The target is a PIN domain-containing protein from Campylobacterota.

Target sequence: MVIDTDTMSYYLRGVESVKEHFIKHQNELASTTINYAEIIYGLTKRDNKKYLPKVEMIFENIKIYDFDKKSATVFATLKVEMQTKGIIVADMDLMIASIAIANGEKIISNNIKHFSKIEKLDVESWVRNV

Starting nanobody, numbered sequentially along the chain: QVQLVESGGGLVQAGGTLKLSCAASGSISIMSSLAWYRQAPGKQRELVASILINGDTYYADSVKGRFTISKDNAENTLYLRMNSLKPEDTAVYYCKAFRRRGDSKAEYWGQGTQVTVSS

Predicted starting complex, target first:
Amino acid sequence: MVIDTDTMSYYLRGVESVKEHFIKHQNELASTTINYAEIIYGLTKRDNKKYLPKVEMIFENIKIYDFDKKSATVFATLKVEMQTKGIIVADMDLMIASIAIANGEKIISNNIKHFSKIEKLDVESWVRNV
Amino acid sequence: QVQLVESGGGLVQAGGTLKLSCAASGSISIMSSLAWYRQAPGKQRELVASILINGDTYYADSVKGRFTISKDNAENTLYLRMNSLKPEDTAVYYCKAFRRRGDSKAEYWGQGTQVTVSS
């Protein structure tokens, strides 16, 4: 399962429902280099580099998918499909979704509104009761 | 290869306490996760508790508040302290270590130790 940037951020902040699911499923977790870039950007922008060692420890202990040629092919097809349907999704979200689809992974995200527009994508949230 | 050997199991009365140990033949400080599982007769093996490399812990609802997972990296030993034991805790308890580095993963299991809780 691919952990989206928002879910990773909730884990880092100690959100209890996310923490329990994250730890329980540790051996099945993945993320992407796109998610890594978003997290590092956020830490750099806010001058919060004190969290960098914790982020690196997490990313060293999960599967990390690159945006490779297979994922890029899925992305191109998916982007044309979305455009044909008049559905607008940010390119970074499409890249993350394409990586998940290309690798047979579901996405764990609280950004259901964006990812649910992508029919081929299995999306789940670990944030309860909001 | 890492070998895991559980000890500290036995017979105990309900309400009692046991401390399980899992001795590793190699470093546990590099393990992505360490865990205790249990299997009662006729049931599937279930996760009891886990501890991640960063120290974060998880407990199954059935043991939360009664069991404590801990590790000693210097002694290469994983522990499970079990308080307020119930007959339902009767099972073989297994130690597991898991390591992921990029595309490589390794999983190690102990042989198990019997815990029997009499009423």

Every structure and binding outcome below comes from a computer model rather than an experiment.

## Mutant 1: positions 58 and 98

Changing the nanobody with Y58→Q and F98→P gives a mutant that ranks far worse than the start. Y58, in CDR2, had rested against the target's I23 and K24, and F98, in CDR3, against its N27. The mutant has no reliable placement on the target. Losing both aromatic rings may strip away too much surface, and proline could also distort the loop.

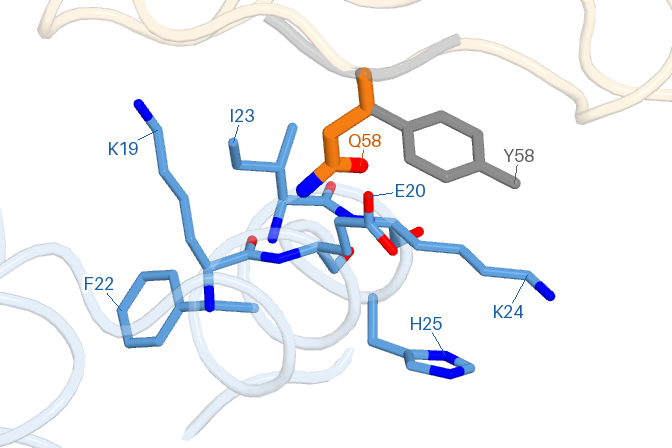
Y58→Q laid onto the earlier pose near target E20, I23 and K24, with the old side chain gray, the new one orange and target residues blue. These views use one predicted model apiece and draw its polar contacts as dashes; some don't hold up in repeat predictions, and the text doesn't count them.

## Mutant 2: positions 54 and 58

N54→Q with Y58→L is predicted to boost binding, and this mutant becomes the incumbent. Glutamine keeps asparagine's hydrogen bond to target Y11 and, being a carbon longer, also reaches target K54 and M57. Leucine holds on to target I23 and K24 and adds E20. Either CDR2 change could be responsible.

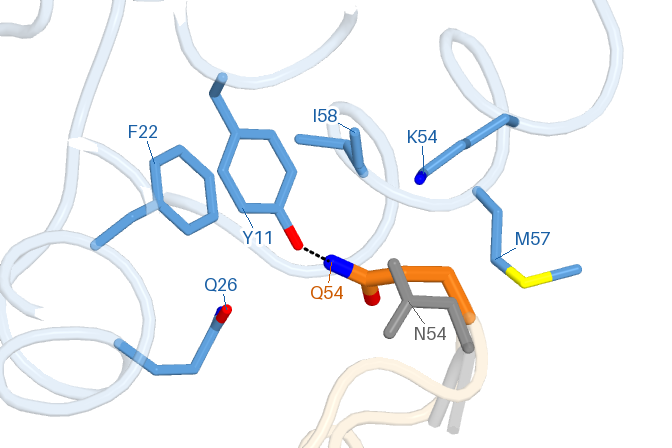
N54→Q with target Y11, K54 and M57.

## Mutant 3: positions 58 and 98

With L58→Y and F98→L, the design ranks worse than the incumbent. Tyrosine covers target E20 and I23 but misses K24, while L98 keeps target N27 and adds Q26. Elsewhere, binder S33 loses its hydrogen bond to N27, though binder K96 and E107 each gain one. These trades don't clearly explain the drop.

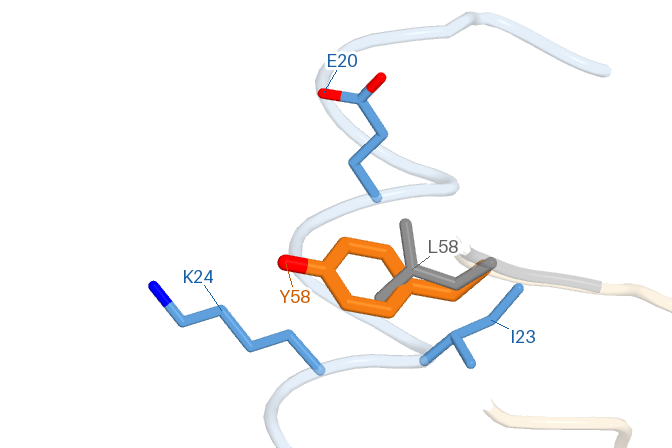
L58→Y beside target E20, I23 and K24.

## Mutant 4: positions 33, 58 and 98

The combination of S33→T, L58→W and F98→K is predicted to be very damaging. The old side chains met target N27 (S33 and F98) and the helix bearing E20, I23 and K24 (L58), but the new complex is too uncertain to read. Tryptophan may be too bulky, or lysine a poor substitute for a nonpolar ring.

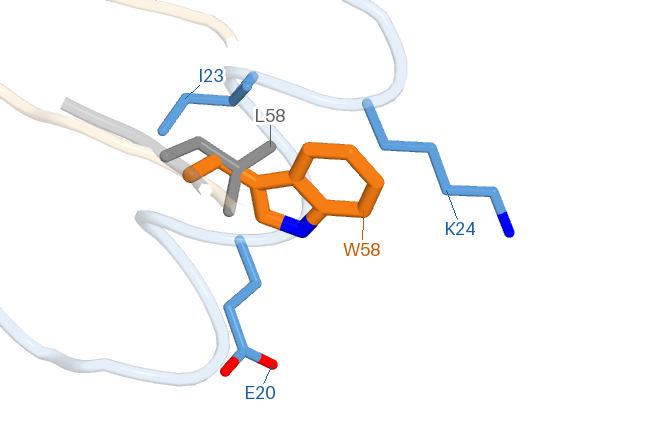
L58→W near target E20, I23 and K24.

## Mutant 5: positions 32 and 104

S32→F plus S104→Y ranks better and takes over as the incumbent. In CDR1, serine had engaged only target N61. Phenylalanine gives up that hydrogen bond but spreads across target Q26, L29, N61 and I62, where the leucine and isoleucine offer a nonpolar seat for a ring.

The pose shifts too: binder S33 now hydrogen-bonds to target Q26 instead of N27, and binder L52 meets target Y11 and K19. Position 104 has no lasting contact before or after, so F32 is the likelier source of the gain.

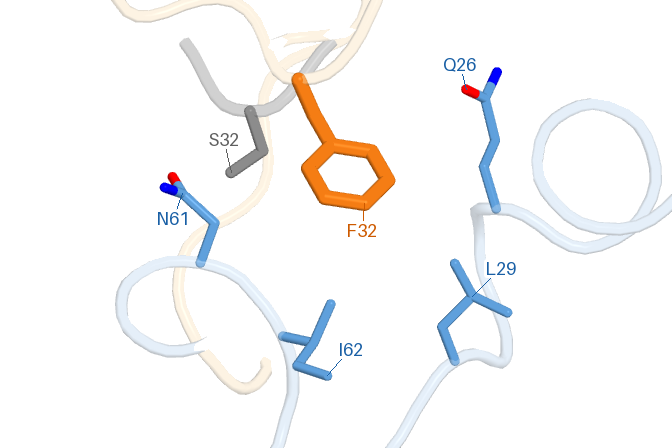
S32→F among target Q26, L29, N61 and I62.

## Mutant 6: positions 96 and 100

K96→L and R100→K are predicted to be tolerated, leaving the ranking about level and the incumbent in place. Position 96 only grazes target Q26 either way. R100 had hydrogen-bonded to the target backbone at Q26, L29 and N61 and touched I62, whereas lysine simply lies along L29 and I62. Those bonds look dispensable, although gains elsewhere, including a salt bridge from binder D56 to target K19, may compensate.

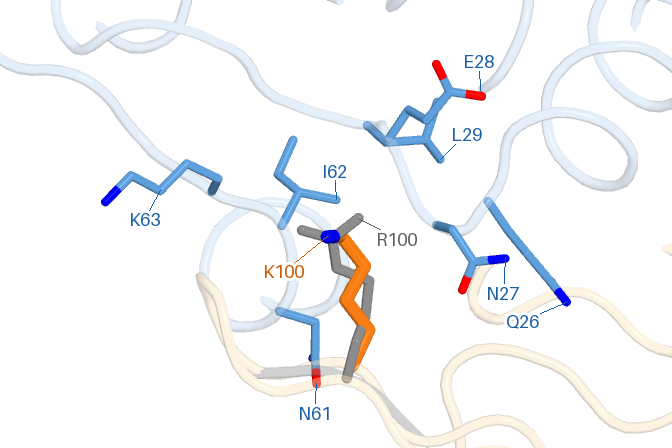
R100→K with target Q26, L29, N61 and I62.

## Mutant 7: positions 32 and 33

F32→L together with S33→R is expected to diminish binding sharply. The ring's contacts around target L29 and I62 and serine's hydrogen bond to Q26 give way to a complex with no dependable geometry. Leucine may underfill the ring's seat, and arginine may crowd a spot suited to something small.

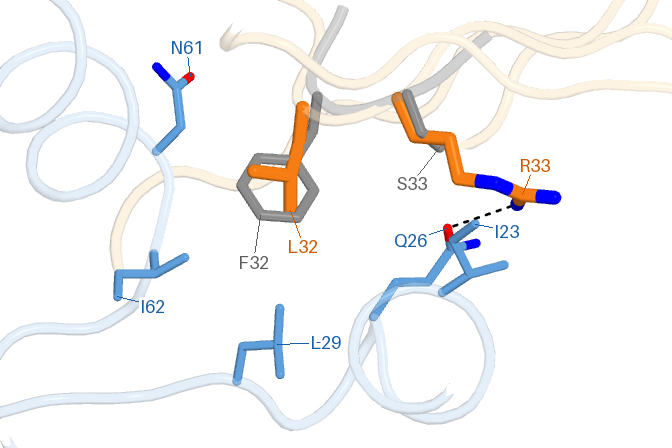
F32→L and S33→R near target Q26, L29, N61 and I62.

## Mutant 8: positions 54 and 58

Q54→N and L58→Y restore the original CDR2, and the mutant ranks far worse. Asparagine touches target M57 but loses glutamine's hydrogen bond to Y11 and its contact with target K54. Tyrosine keeps target E20 and I23, trading E16 and K19 for K24. Binder F32 also slips off target I62, and binder L52 off Y11 and K19, suggesting that the effect spreads across the interface.

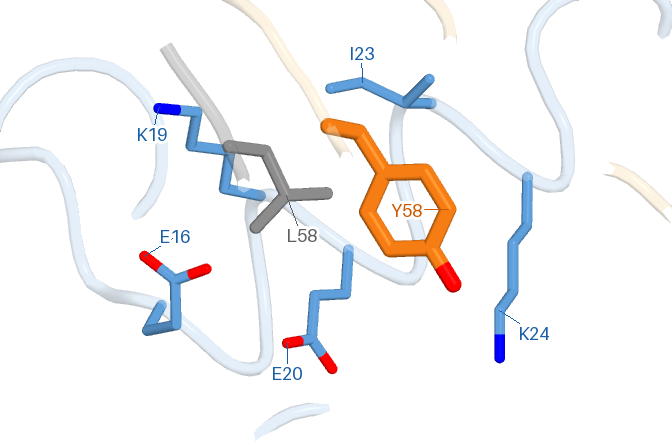
L58→Y alongside target E16, K19, E20, I23 and K24.

## Mutant 9: positions 32, 54 and 105

A large loss of binding is predicted for F32→S, Q54→N and K105→P. The pose moves, and serine is left with target N61 alone. Asparagine still hydrogen-bonds to target Y11 but no longer reaches target K54. Proline lacks the lysine's contact with target N27 and its hydrogen bond to that residue's backbone. All three changes shed contacts, so the blame may be shared.

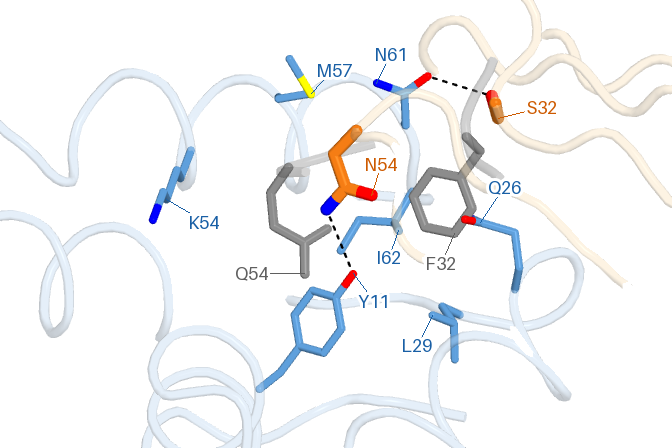
F32→S and Q54→N with target Y11, Q26, L29, K54, N61 and I62.

## Mutant 10: positions 53, 54 and 98

The mutant carrying I53→Q, Q54→N and F98→L ranks about the same as the incumbent, which stays. Q53 keeps isoleucine's contact with target M57 and adds a hydrogen bond to N61. N54 leaves target Y11 and K54 for M57, while binder D56 picks up a hydrogen bond to Y11. L98 covers target Q26 and N27 as phenylalanine did. The new polar bonds may offset what the shorter residue 54 loses.

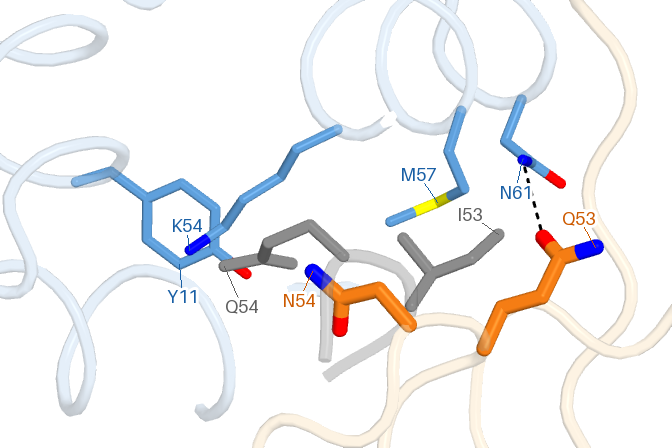
I53→Q and Q54→N with target Y11, K54, M57 and N61.

## Mutant 11: positions 100 and 102

Pairing R100→K with G102→R is predicted to be highly damaging. R100 had bonded to the target backbone, and G102 had made a backbone-to-backbone hydrogen bond with target N61. No trustworthy pose emerges for the mutant. Since K100 was tolerated in mutant 6, suspicion falls on position 102, where the close approach may depend on glycine's small size and flexibility.

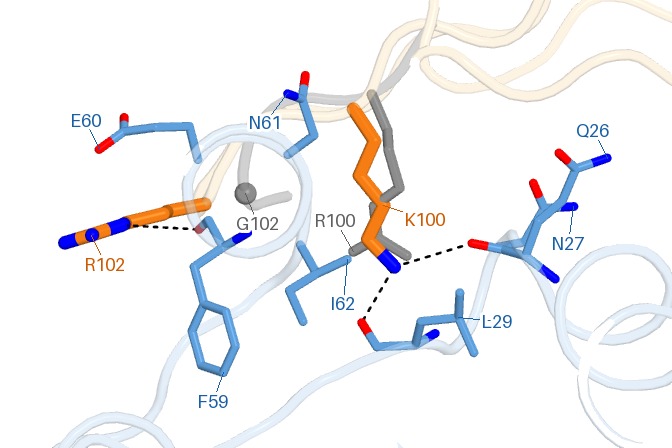
R100→K and G102→R near target Q26, L29, N61 and I62.

## Mutant 12: positions 59 and 105

Y59→F and K105→T leave predicted binding essentially unchanged, and neither is kept. Tyrosine had only brushed target E16, and phenylalanine has no consistent partner. Threonine still touches target N27 without lysine's hydrogen bond to its backbone, so that bond appears to matter little.

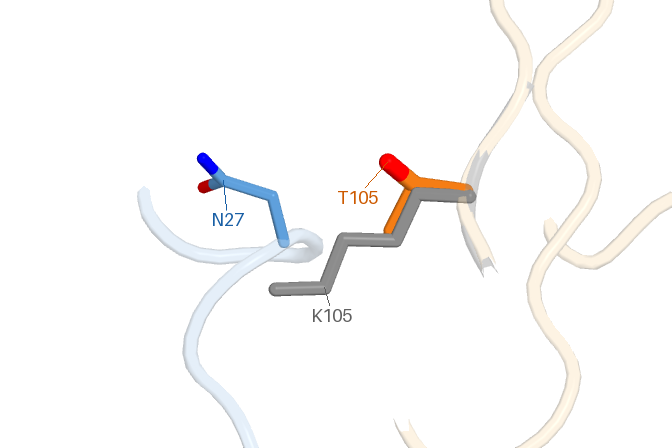
K105→T next to target N27.

## Mutant 13: positions 32 and 58

Putting in F32→Y and L58→Y makes the design rank far worse. Y32 keeps target Q26, N61 and I62 but loses L29, perhaps because its hydroxyl fits poorly against a nonpolar side chain. Y58 retains target E20 and I23 but drops E16 and K19. Binder L52 and Q54 also lose their packing against target Y11.

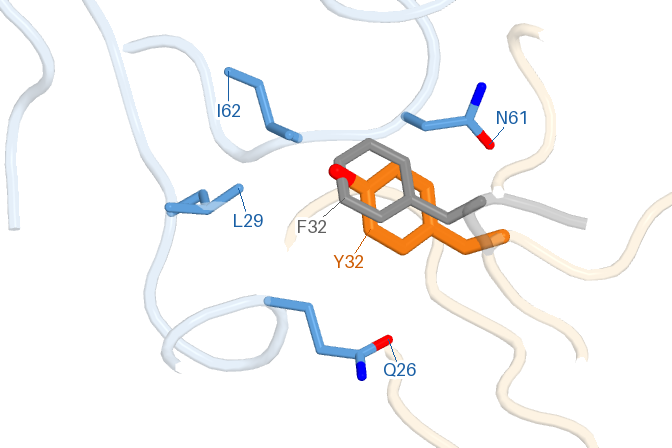
F32→Y among target Q26, L29, N61 and I62.

## Mutant 14: positions 33, 58 and 100

S33→T, L58→Y and R100→K are together predicted to be advantageous, and all three pass into the new incumbent. Threonine keeps serine's hydrogen bond to target Q26 and, with its extra methyl group, also nestles against that residue. Y58 gives up target E16 and K19 but stays against E20 and I23, this time hydrogen-bonding to E20. K100 exchanges arginine's backbone bonds for contact along target L29 and I62, and binder D56 gains a salt bridge to target K19.

Each of these changes has also appeared in a losing mutant, so their value seems to depend on the surrounding residues.

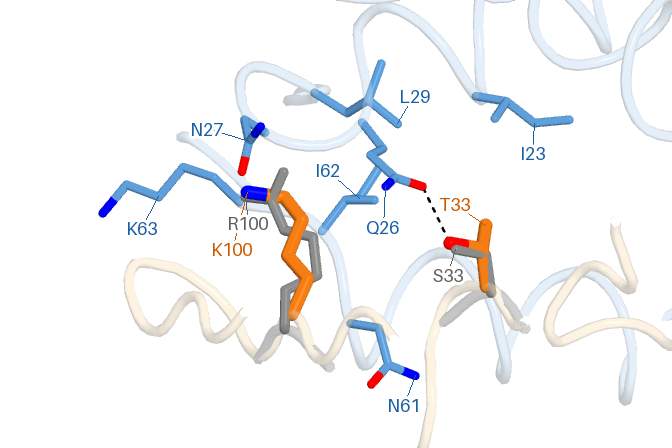
S33→T and R100→K with target Q26, L29, N61 and I62.

## Mutant 15: positions 30 and 52

I30→Y with L52→I is predicted to diminish binding greatly. I30 had only skimmed target N61, and tyrosine finds no stable contact. I52 meets the same target residues as leucine: Y11, K19 and I23. Nearby, however, binder Q54 loses its hold on Y11, and binder D56 bonds there instead. Isoleucine's branching near the backbone may nudge CDR2, but the contacts don't account for so large a drop.

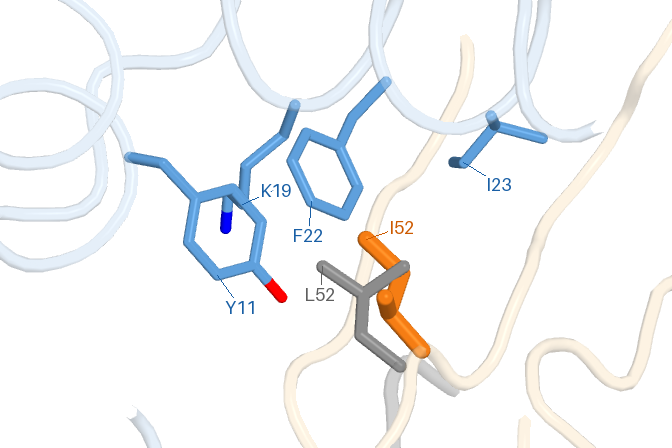
L52→I against target Y11, K19 and I23.

## Mutant 16: positions 53 and 103

After I53→R and D103→L, the design ranks far worse. I53 had leaned on target M57, and D103 had formed a salt bridge with target K63. The mutant's position on the target is unresolved. Leucine cannot pair with a charge, and arginine puts a long, positive side chain beside the nonpolar methionine, so either could be at fault.

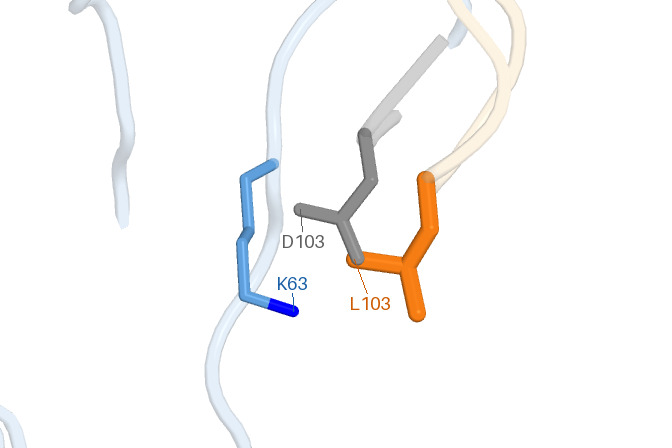
D103→L near target K63.

## What the target wants

The best design is mutant 14, which ranks far better than the start and has a confidently predicted interface. It carries S32→F, S33→T, N54→Q, R100→K and S104→Y, with position 58 back at tyrosine.

Final sequence: QVQLVESGGGLVQAGGTLKLSCAASGSISIMFTLAWYRQAPGKQRELVASILIQGDTYYADSVKGRFTISKDNAENTLYLRMNSLKPEDTAVYYCKAFRKRGDYKAEYWGQGTQVTVSS

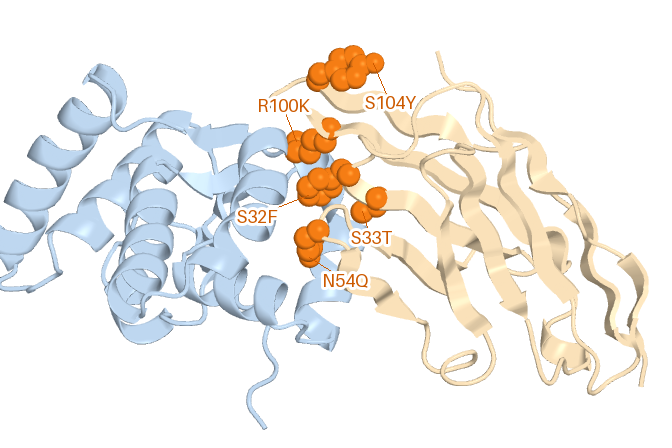
The final complex, with the target pale blue, the binder pale orange and side chains that differ from the start as orange spheres.

In CDR1, the predictions favor phenylalanine at 32, seated against target Q26, L29, N61 and I62, and a small hydroxyl side chain at 33 to bond with Q26.

In CDR2, they favor leucine at 52 against target Y11, K19 and I23, and a residue at 53 that covers M57, either isoleucine or glutamine. Glutamine at 54 reaches both Y11 and target K54, while aspartate at 56 pairs with K19. Position 58 should cover target E20 and I23, using leucine or, in the right context, tyrosine.

In CDR3, they favor a nonpolar residue at 98 against target Q26 and N27, lysine or arginine at 100 beside I62, glycine at 102 against the N61 backbone, and aspartate at 103 facing K63.

The changes to avoid, all seen only in combinations, are replacing F32 or L52 even with close relatives, arginine at 33, 53 or 102, glutamine or tryptophan at 58, proline or lysine at 98, and removing the charge at 103.